Interviewer: How does a small helical protein grip a surface where exposed methionines and prolines lie among charged side chains and open loops? The target is an HTH cro/C1-type domain-containing protein from Bacillota, possibly just one domain of it, and the binder has 82 residues.

Target sequence: MYIGDIIKAFREEHQLSQETFAAKAGLTVSEINTLEQNFQDGSSTPVPVAIRQIKGIAQAMEQPMPVIMSQIPSNQQVVVNVVAESDQPHAK

Starting binder: PTLAERVEAKYREFEAAGLGPEYQEAYRRERAAFEVVEADLERRIRSASGKERARLENNLAILRTWFIEFIEELLEDAAARQ

In silico complex, binder last:
Amino acid sequence: MYIGDIIKAFREEHQLSQETFAAKAGLTVSEINTLEQNFQDGSSTPVPVAIRQIKGIAQAMEQPMPVIMSQIPSNQQVVVNVVAESDQPHAK
Amino acid sequence: PTLAERVEAKYREFEAAGLGPEYQEAYRRERAAFEVVEADLERRIRSASGKERARLENNLAILRTWFIEFIEELLEDAAARQ
């Protein structure tokens, strides 16, 4: 069960749109939509999830961050920064 | 110092700060969950090998780094309100 499945289950249980959940998480709707696809487009590779995104998801779900992180399967990579966009090469 | 040692240092730093009840509640809640998940990851690492072990070790490092930063944020927020 990938992080996208966890988000979708919570949203459906609480009748939240992706837009409302994203606002609660401090994330963009595009980020939530990408995570909910579970896989990168045209791939069988699970979408990586950044620690910043996990923090926001935990905030939106009102759960401790370690609890949310513990639910992410070991084959879904947790990263420090999302590198899906290539427009910021000098960031630290 | 190792990440485990840095976590212990942040634990001591937070407790020495003597912050009010809202900060104490946030700290206790997150720490309790952190310690449960940390112990679970350590147990799983002992029985894992190869790429699975490497991913679990990475997750443990990320979790410890997150907890350190969480404590720093509480301390910074408290200082900003003074």

Designer: It has to cover the greasy surface without stranding polar groups away from water. Every structure and binding outcome here comes from computation, not experiment.

At the start, the binder's second helix lays Arg29, Glu30, Ala33 and Val37 along target Pro64, Pro66 and Ser70. From its third helix, Asn59, Ile62 and Leu63 surround target Met69, Trp66 covers target Met65 and Pro66, and Glu73 forms a salt bridge with target Lys55. Each variant is compared with the incumbent, the best design so far.

Interviewer: What happens with Asn59 to Ile together with Glu73 to Asp?

Designer: The pair is predicted to be very harmful. No reliable binding arrangement emerges. Ile removes a polar amide beside target Met69, and the shorter Asp may struggle to reach target Lys55, but either substitution could be responsible.

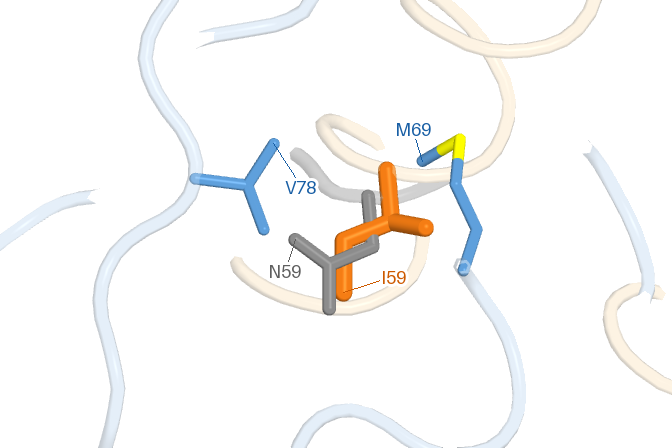
Binder Asn59 to Ile near target Met69 and Val78, with the old side chain gray, the new one orange and target residues blue. The close-ups each come from a single predicted structure, whose polar contacts are dashed; only those that persist from model to model count as bonds in the text.

Interviewer: And Trp66 to Tyr?

Designer: Predicted affinity is higher, and this becomes the incumbent. Tyr keeps the contacts with target Met65 and Pro66 and also touches target Lys55. A smaller ring with a polar tip may suit this boundary between greasy and charged surface.

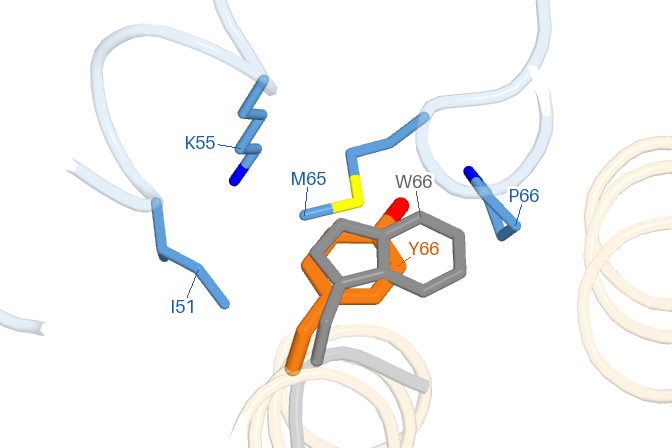
Binder Trp66 to Tyr, with target Ile51, Lys55, Met65 and Pro66.

Interviewer: What about Ala9 to Glu, in the first helix?

Designer: It is predicted to be harmless, with no clear gain, so the incumbent stays. Neither side chain makes lasting contact with the target, which probably explains why the added charge matters so little.

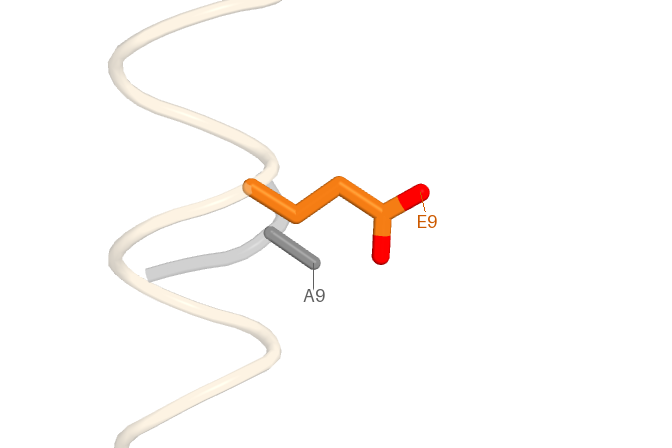
Binder Ala9 to Glu, with no target residue close enough to show.

Interviewer: How do Tyr11 to Ile and Phe67 to Met fare together?

Designer: They are predicted to be helpful, and both join Tyr66 in the incumbent. Neither position, in the first and third helices respectively, touches the target consistently before or after, so contacts don't explain the gain. Replacing two rings with aliphatic chains might adjust the binder's own packing, but neither substitution can claim the credit alone.

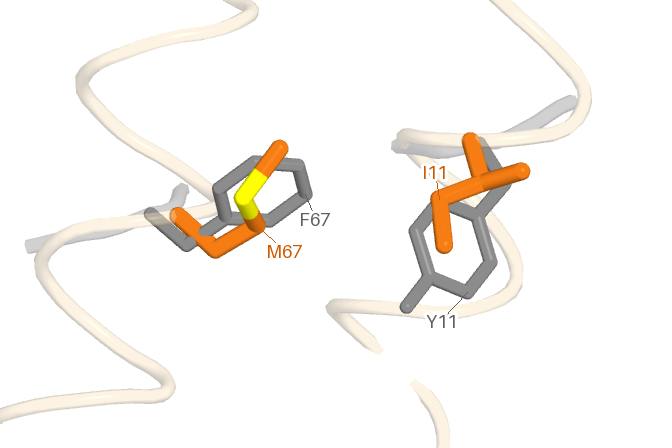
Binder Tyr11 to Ile and Phe67 to Met, with no target residue near enough to draw.

Interviewer: Take Arg55 to Tyr with Tyr66 to Leu, both in the third helix.

Designer: Predicted affinity is lower. Binder Arg55 hydrogen-bonds to the backbone of target Ser74, whereas Tyr just rests against that serine and Asn75. Leu66 touches target Ile51, Lys55, Met65 and Met69 but gives up Pro66. Binder Glu69 also gains a salt bridge to target Lys55, and binder Phe70 meets target Met65. A wider spread of contacts need not mean a better fit.

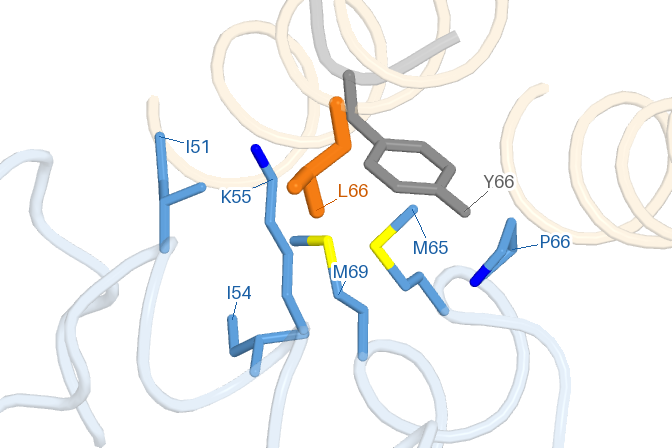
Binder Tyr66 to Leu amid target Ile51, Ile54, Lys55, Met65, Pro66 and Met69.

Interviewer: What does Ala33 to Glu do?

Designer: It is predicted to be severely harmful. The alanine's methyl group sits against target Pro64 and Pro66, and with Glu the complex has no dependable arrangement. I infer that a longer, charged side chain fits poorly against those nonpolar rings.

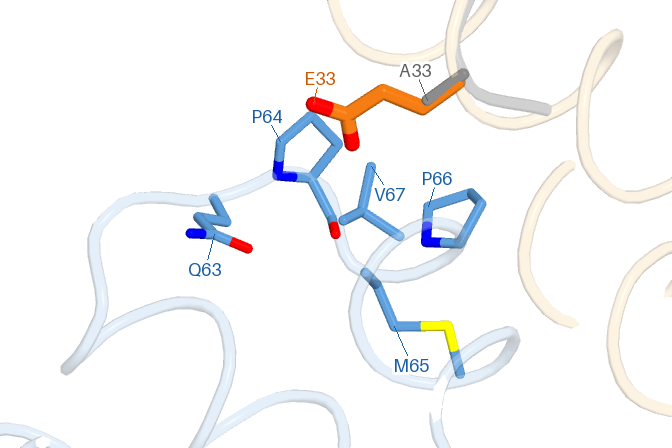
Binder Ala33 to Glu, overlaid on the earlier design's pose, with target residues Gln63 through Val67.

Interviewer: And Arg29 to Glu, one helical turn away?

Designer: That lowers predicted affinity. Both side chains lie against target Pro64, so the contacts offer no clear explanation. One possibility is that the new negative charge is unwelcome near target Glu62.

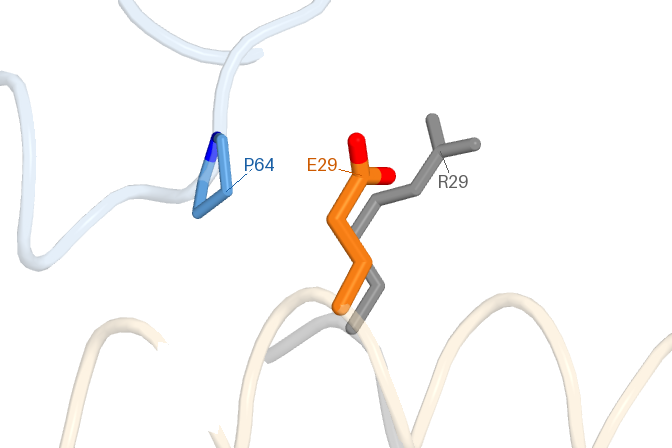
Binder Arg29 to Glu beside target Pro64.

Interviewer: What about Arg55 to Tyr on its own?

Designer: Alone, it is also predicted to be harmful. Again the hydrogen bond to the backbone of target Ser74 gives way to simple contact with Ser74 and Asn75. This polar loop seems to prefer a flexible donor to a ring. The substitution could account for the earlier paired loss, leaving Leu66's own effect uncertain.

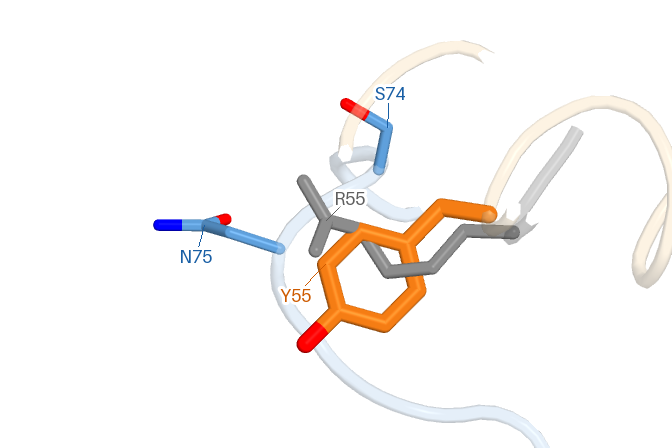
Binder Arg55 to Tyr next to target Ser74 and Asn75.

Interviewer: Suppose Ala33 goes to Asp and Val37 to Ser.

Designer: Predicted affinity is much lower. The binder docks differently: Asp33 leaves the target's prolines for a salt bridge with target Lys55. Val37 covers target Pro66 and Ser70 in the incumbent, but Ser only grazes Met65 and Pro66. Making both positions polar probably undermines the original fit, and the new salt bridge doesn't compensate.

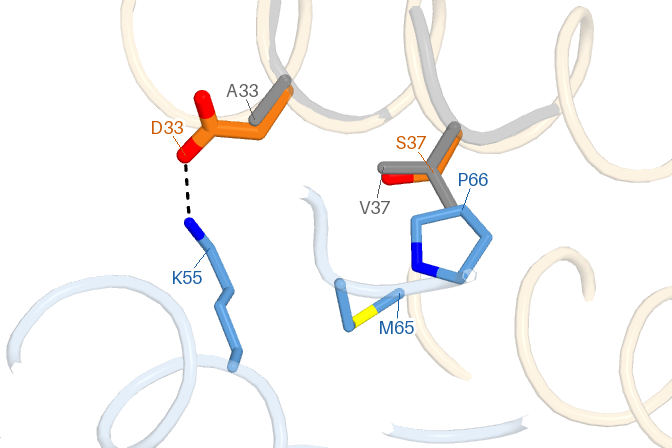
Binder Ala33 to Asp and Val37 to Ser, with the old binder overlaid on the new pose, near target Lys55, Met65 and Pro66.

Interviewer: How about Tyr66 to Phe?

Designer: The substitution is predicted to be strongly harmful. Phe touches target Lys55 and Met65 but loses Pro66, which Tyr holds along with Met65. Only a hydroxyl separates the two residues, so it may help seat the ring. No hydrogen bond from it to the target is evident, though, and the size of the loss is hard to explain.

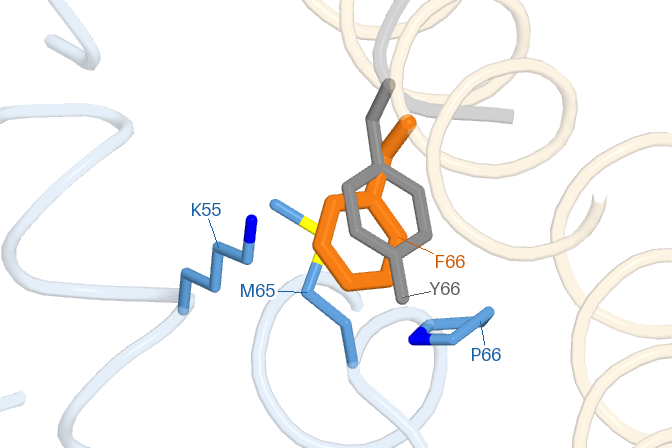
Binder Tyr66 to Phe, with target Lys55, Met65 and Pro66.

Interviewer: What comes of Val37 to Leu with Leu63 to Glu?

Designer: Far lower predicted affinity. The binder shifts to another pose, where position 37 has lost target Pro66 and Ser70 without finding a stable partner. Position 63 abandons target Pro66 and Met69 and hydrogen-bonds to target His90, near the chain's end. A carboxylate is plausibly a poor match for the greasy patch, although the bulkier Leu37 may contribute.

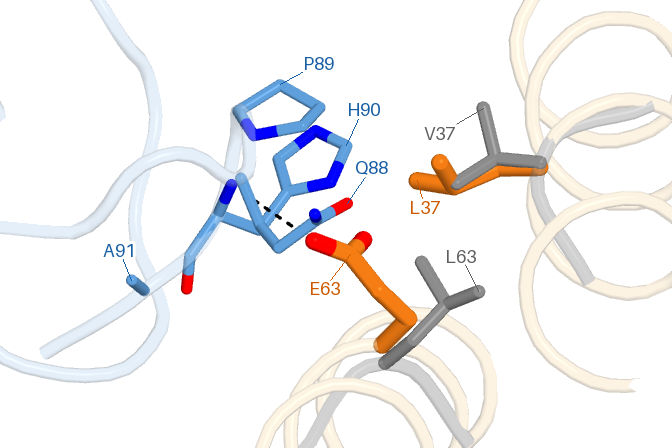
Binder Leu63 to Glu and Val37 to Leu, with the old binder overlaid on the new pose, alongside target Gln88, Pro89, His90 and Ala91.

Interviewer: And Glu30 to Asn with Tyr66 to Asn?

Designer: Together they are predicted to be very harmful. In the incumbent, Glu30 lies along target Pro64 and Pro66, and Tyr66 covers Met65 and Pro66. The variant yields no trustworthy placement. Two short amides probably cover too little of that surface, but I can't divide the blame.

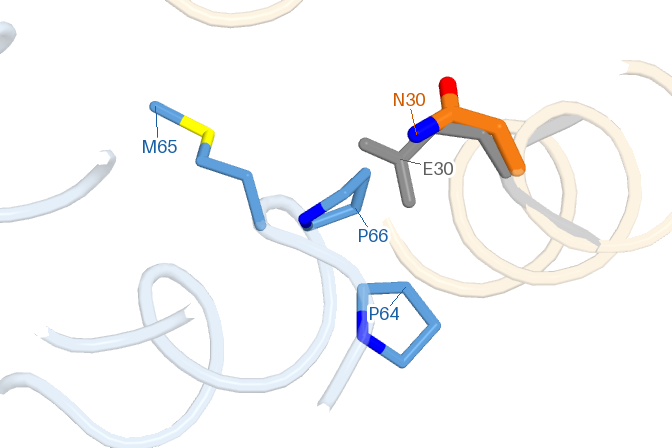
Binder Glu30 to Asn, overlaid on the earlier design's pose, with target Pro64, Met65 and Pro66.

Interviewer: What about Asn58 to Gln, in the third helix?

Designer: Predicted affinity is about the same, and the incumbent keeps Asn. Its hydrogen bond to the backbone of target Val78 disappears, with the longer Gln only brushing Gln77 and Val78. That bond apparently adds little, perhaps because water can replace it.

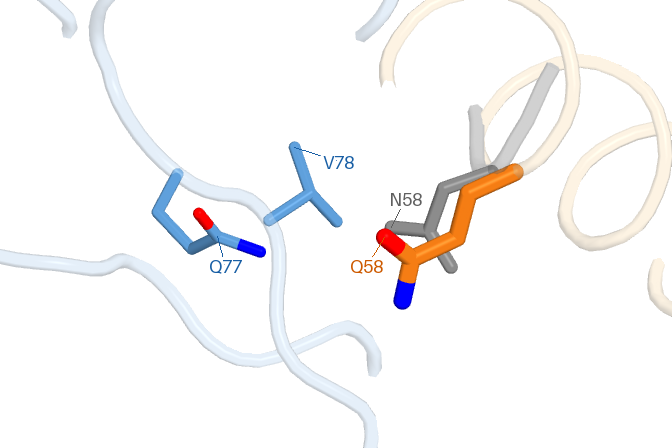
Binder Asn58 to Gln near target Gln77 and Val78.

Interviewer: How does Phe34 to Glu with Tyr66 to Val turn out?

Designer: Predicted affinity is sharply lower. Glu34 makes fuller contact with target Pro66 than Phe does, but Val66 retains only target Met65. Binder Asn59 and Leu63 both lose target Met69, while binder Glu69 gains a salt bridge to target Lys55. The hydrophobic center seems to loosen, through the small valine, the added charge or both.

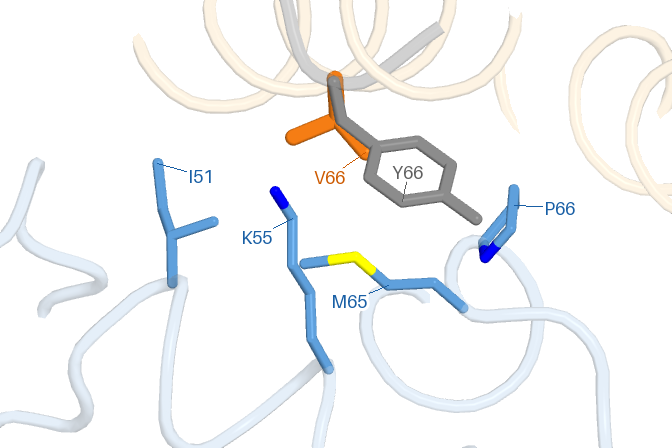
Binder Tyr66 to Val, with target Ile51, Lys55, Met65 and Pro66.

Interviewer: What happens with Asn59 to Arg?

Designer: It is predicted to be helpful and enters the incumbent. Asn only touches target Met69. Arg lies against target Met69 and Val78 and hydrogen-bonds to the backbone of Met69, Ile72, Pro73 and Gln76. Binder Glu52 gains a hydrogen bond to target Ser74 as well. Where a helix ends in a loop, backbone carbonyls are often free, and arginine's guanidinium group seems well suited to gathering them.

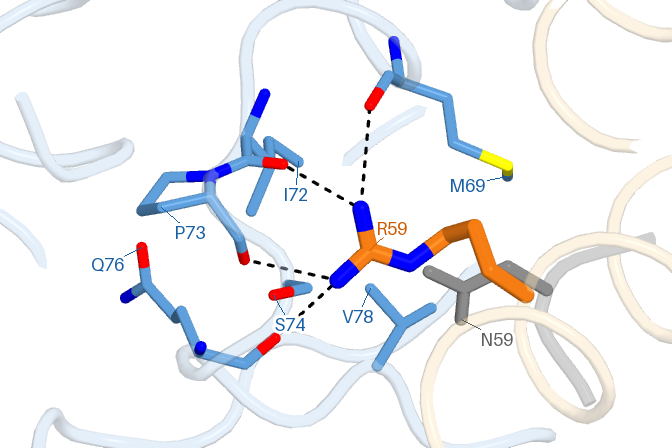
Binder Asn59 to Arg among target Met69, Ile72, Pro73, Ser74, Gln76 and Val78.

Interviewer: And Ala33 to Arg?

Designer: That one is predicted to be highly harmful. Arg still meets target Pro64 and Pro66 and adds Val67, but binder Leu63 loses target Met69. Since either charge fares badly here, the position probably needs something small and nonpolar that lets the helices sit close.

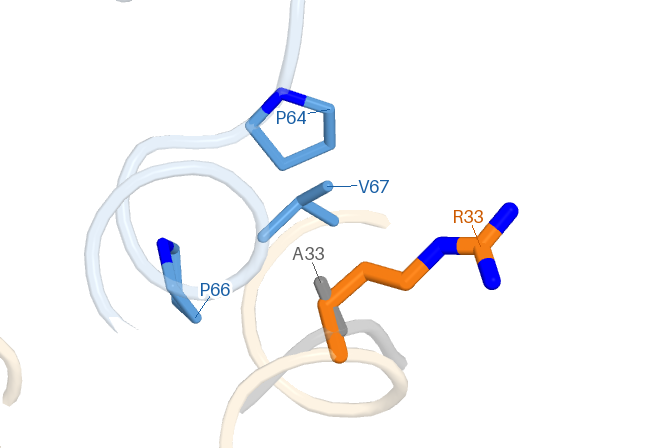
Binder Ala33 to Arg against target Pro64, Pro66 and Val67.

Interviewer: What about Phe34 to Tyr?

Designer: It is predicted to be harmless but is not carried forward. Either ring only skims target Pro66, so there is probably room for a hydroxyl at this edge. Binder Arg59 picks up contact with target Ile72, without clear benefit.

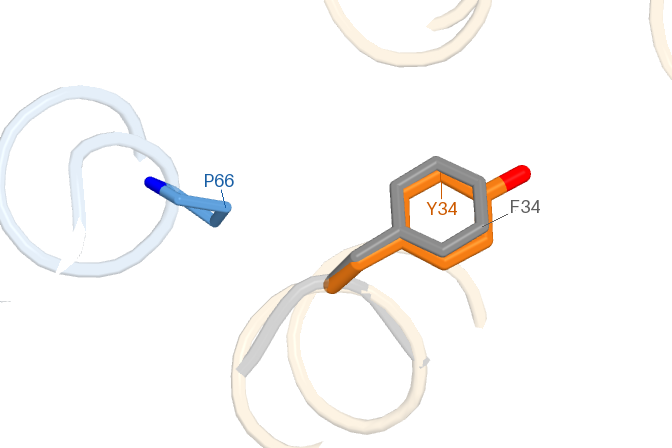
Binder Phe34 to Tyr near target Pro66.

Interviewer: And Ala32 to Ser?

Designer: Predicted affinity is essentially unchanged, so Ala stays. Although it neighbors Ala33 in the second helix, this position has no persistent target contact with either side chain.

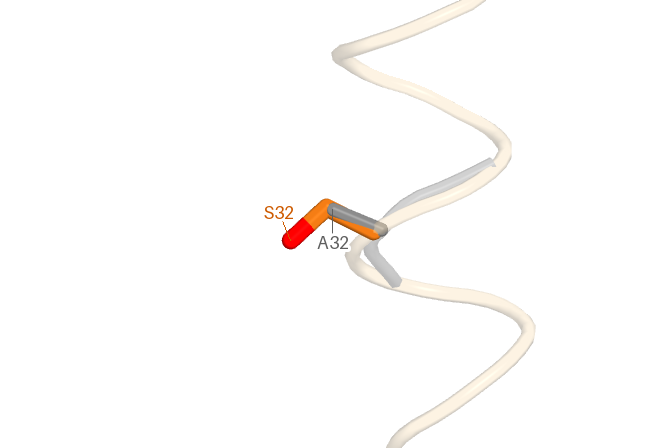
Binder Ala32 to Ser, with no target residue within drawing range.

Interviewer: What does Arg59 to Met do?

Designer: It gives lower predicted affinity. Met keeps the contacts with target Met69 and Val78 but loses the backbone hydrogen bonds. Binder Glu52 also lets go of target Ser74, binder Arg55 of target Asn75, and binder Ile62 of target Val78. This suggests that arginine's polar head anchors the loop in a way a long greasy chain cannot.

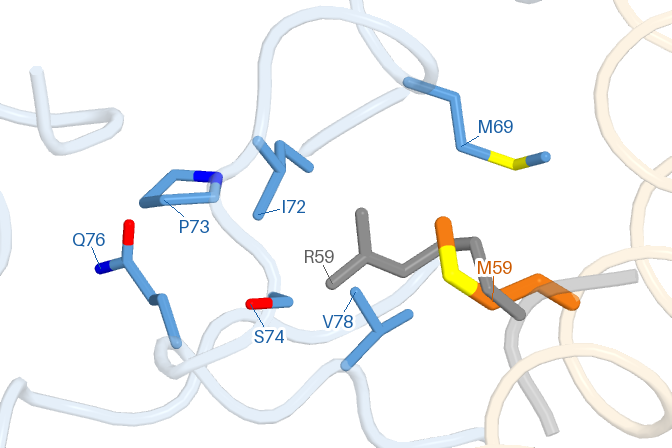
Binder Arg59 to Met, with target Met69, Ile72, Pro73, Ser74, Gln76 and Val78.

Interviewer: Which design is best overall?

Designer: The one carrying Tyr11 to Ile, Asn59 to Arg, Trp66 to Tyr and Phe67 to Met. Its predicted affinity is far higher than the starting binder's, and its interface is modelled with confidence.

Final binder: PTLAERVEAKIREFEAAGLGPEYQEAYRRERAAFEVVEADLERRIRSASGKERARLENRLAILRTYMIEFIEELLEDAAARQ

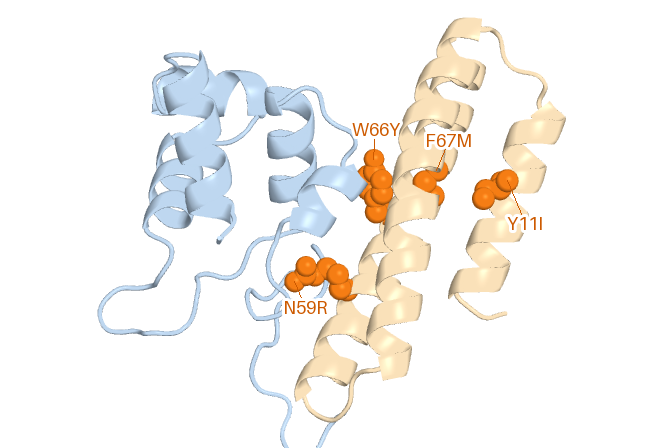
The whole final complex, with the target pale blue, the binder pale orange and side chains that differ from the start as orange spheres.

Interviewer: So what does this target want from a binder?

Designer: The predictions favor a close nonpolar fit with polar anchors around it. That means small Ala33 against the target's prolines, Val37, Ile62 and Leu63 over the surface around target Pro66 and Met69, and Tyr66 over target Met65 and Pro66. They favor Arg59 for the target's loop backbone, with Arg55 and Arg29 at the margins. Binder Glu30, Glu52 and Glu73 add polar contacts, though their individual value is untested.

They disfavor bulk or charge at binder position 33, a reversed charge at 29, Tyr at 55, Met in place of Arg59 and Phe at 66. A charge at 63 and small side chains at 66 also look risky, though that evidence comes only from paired substitutions.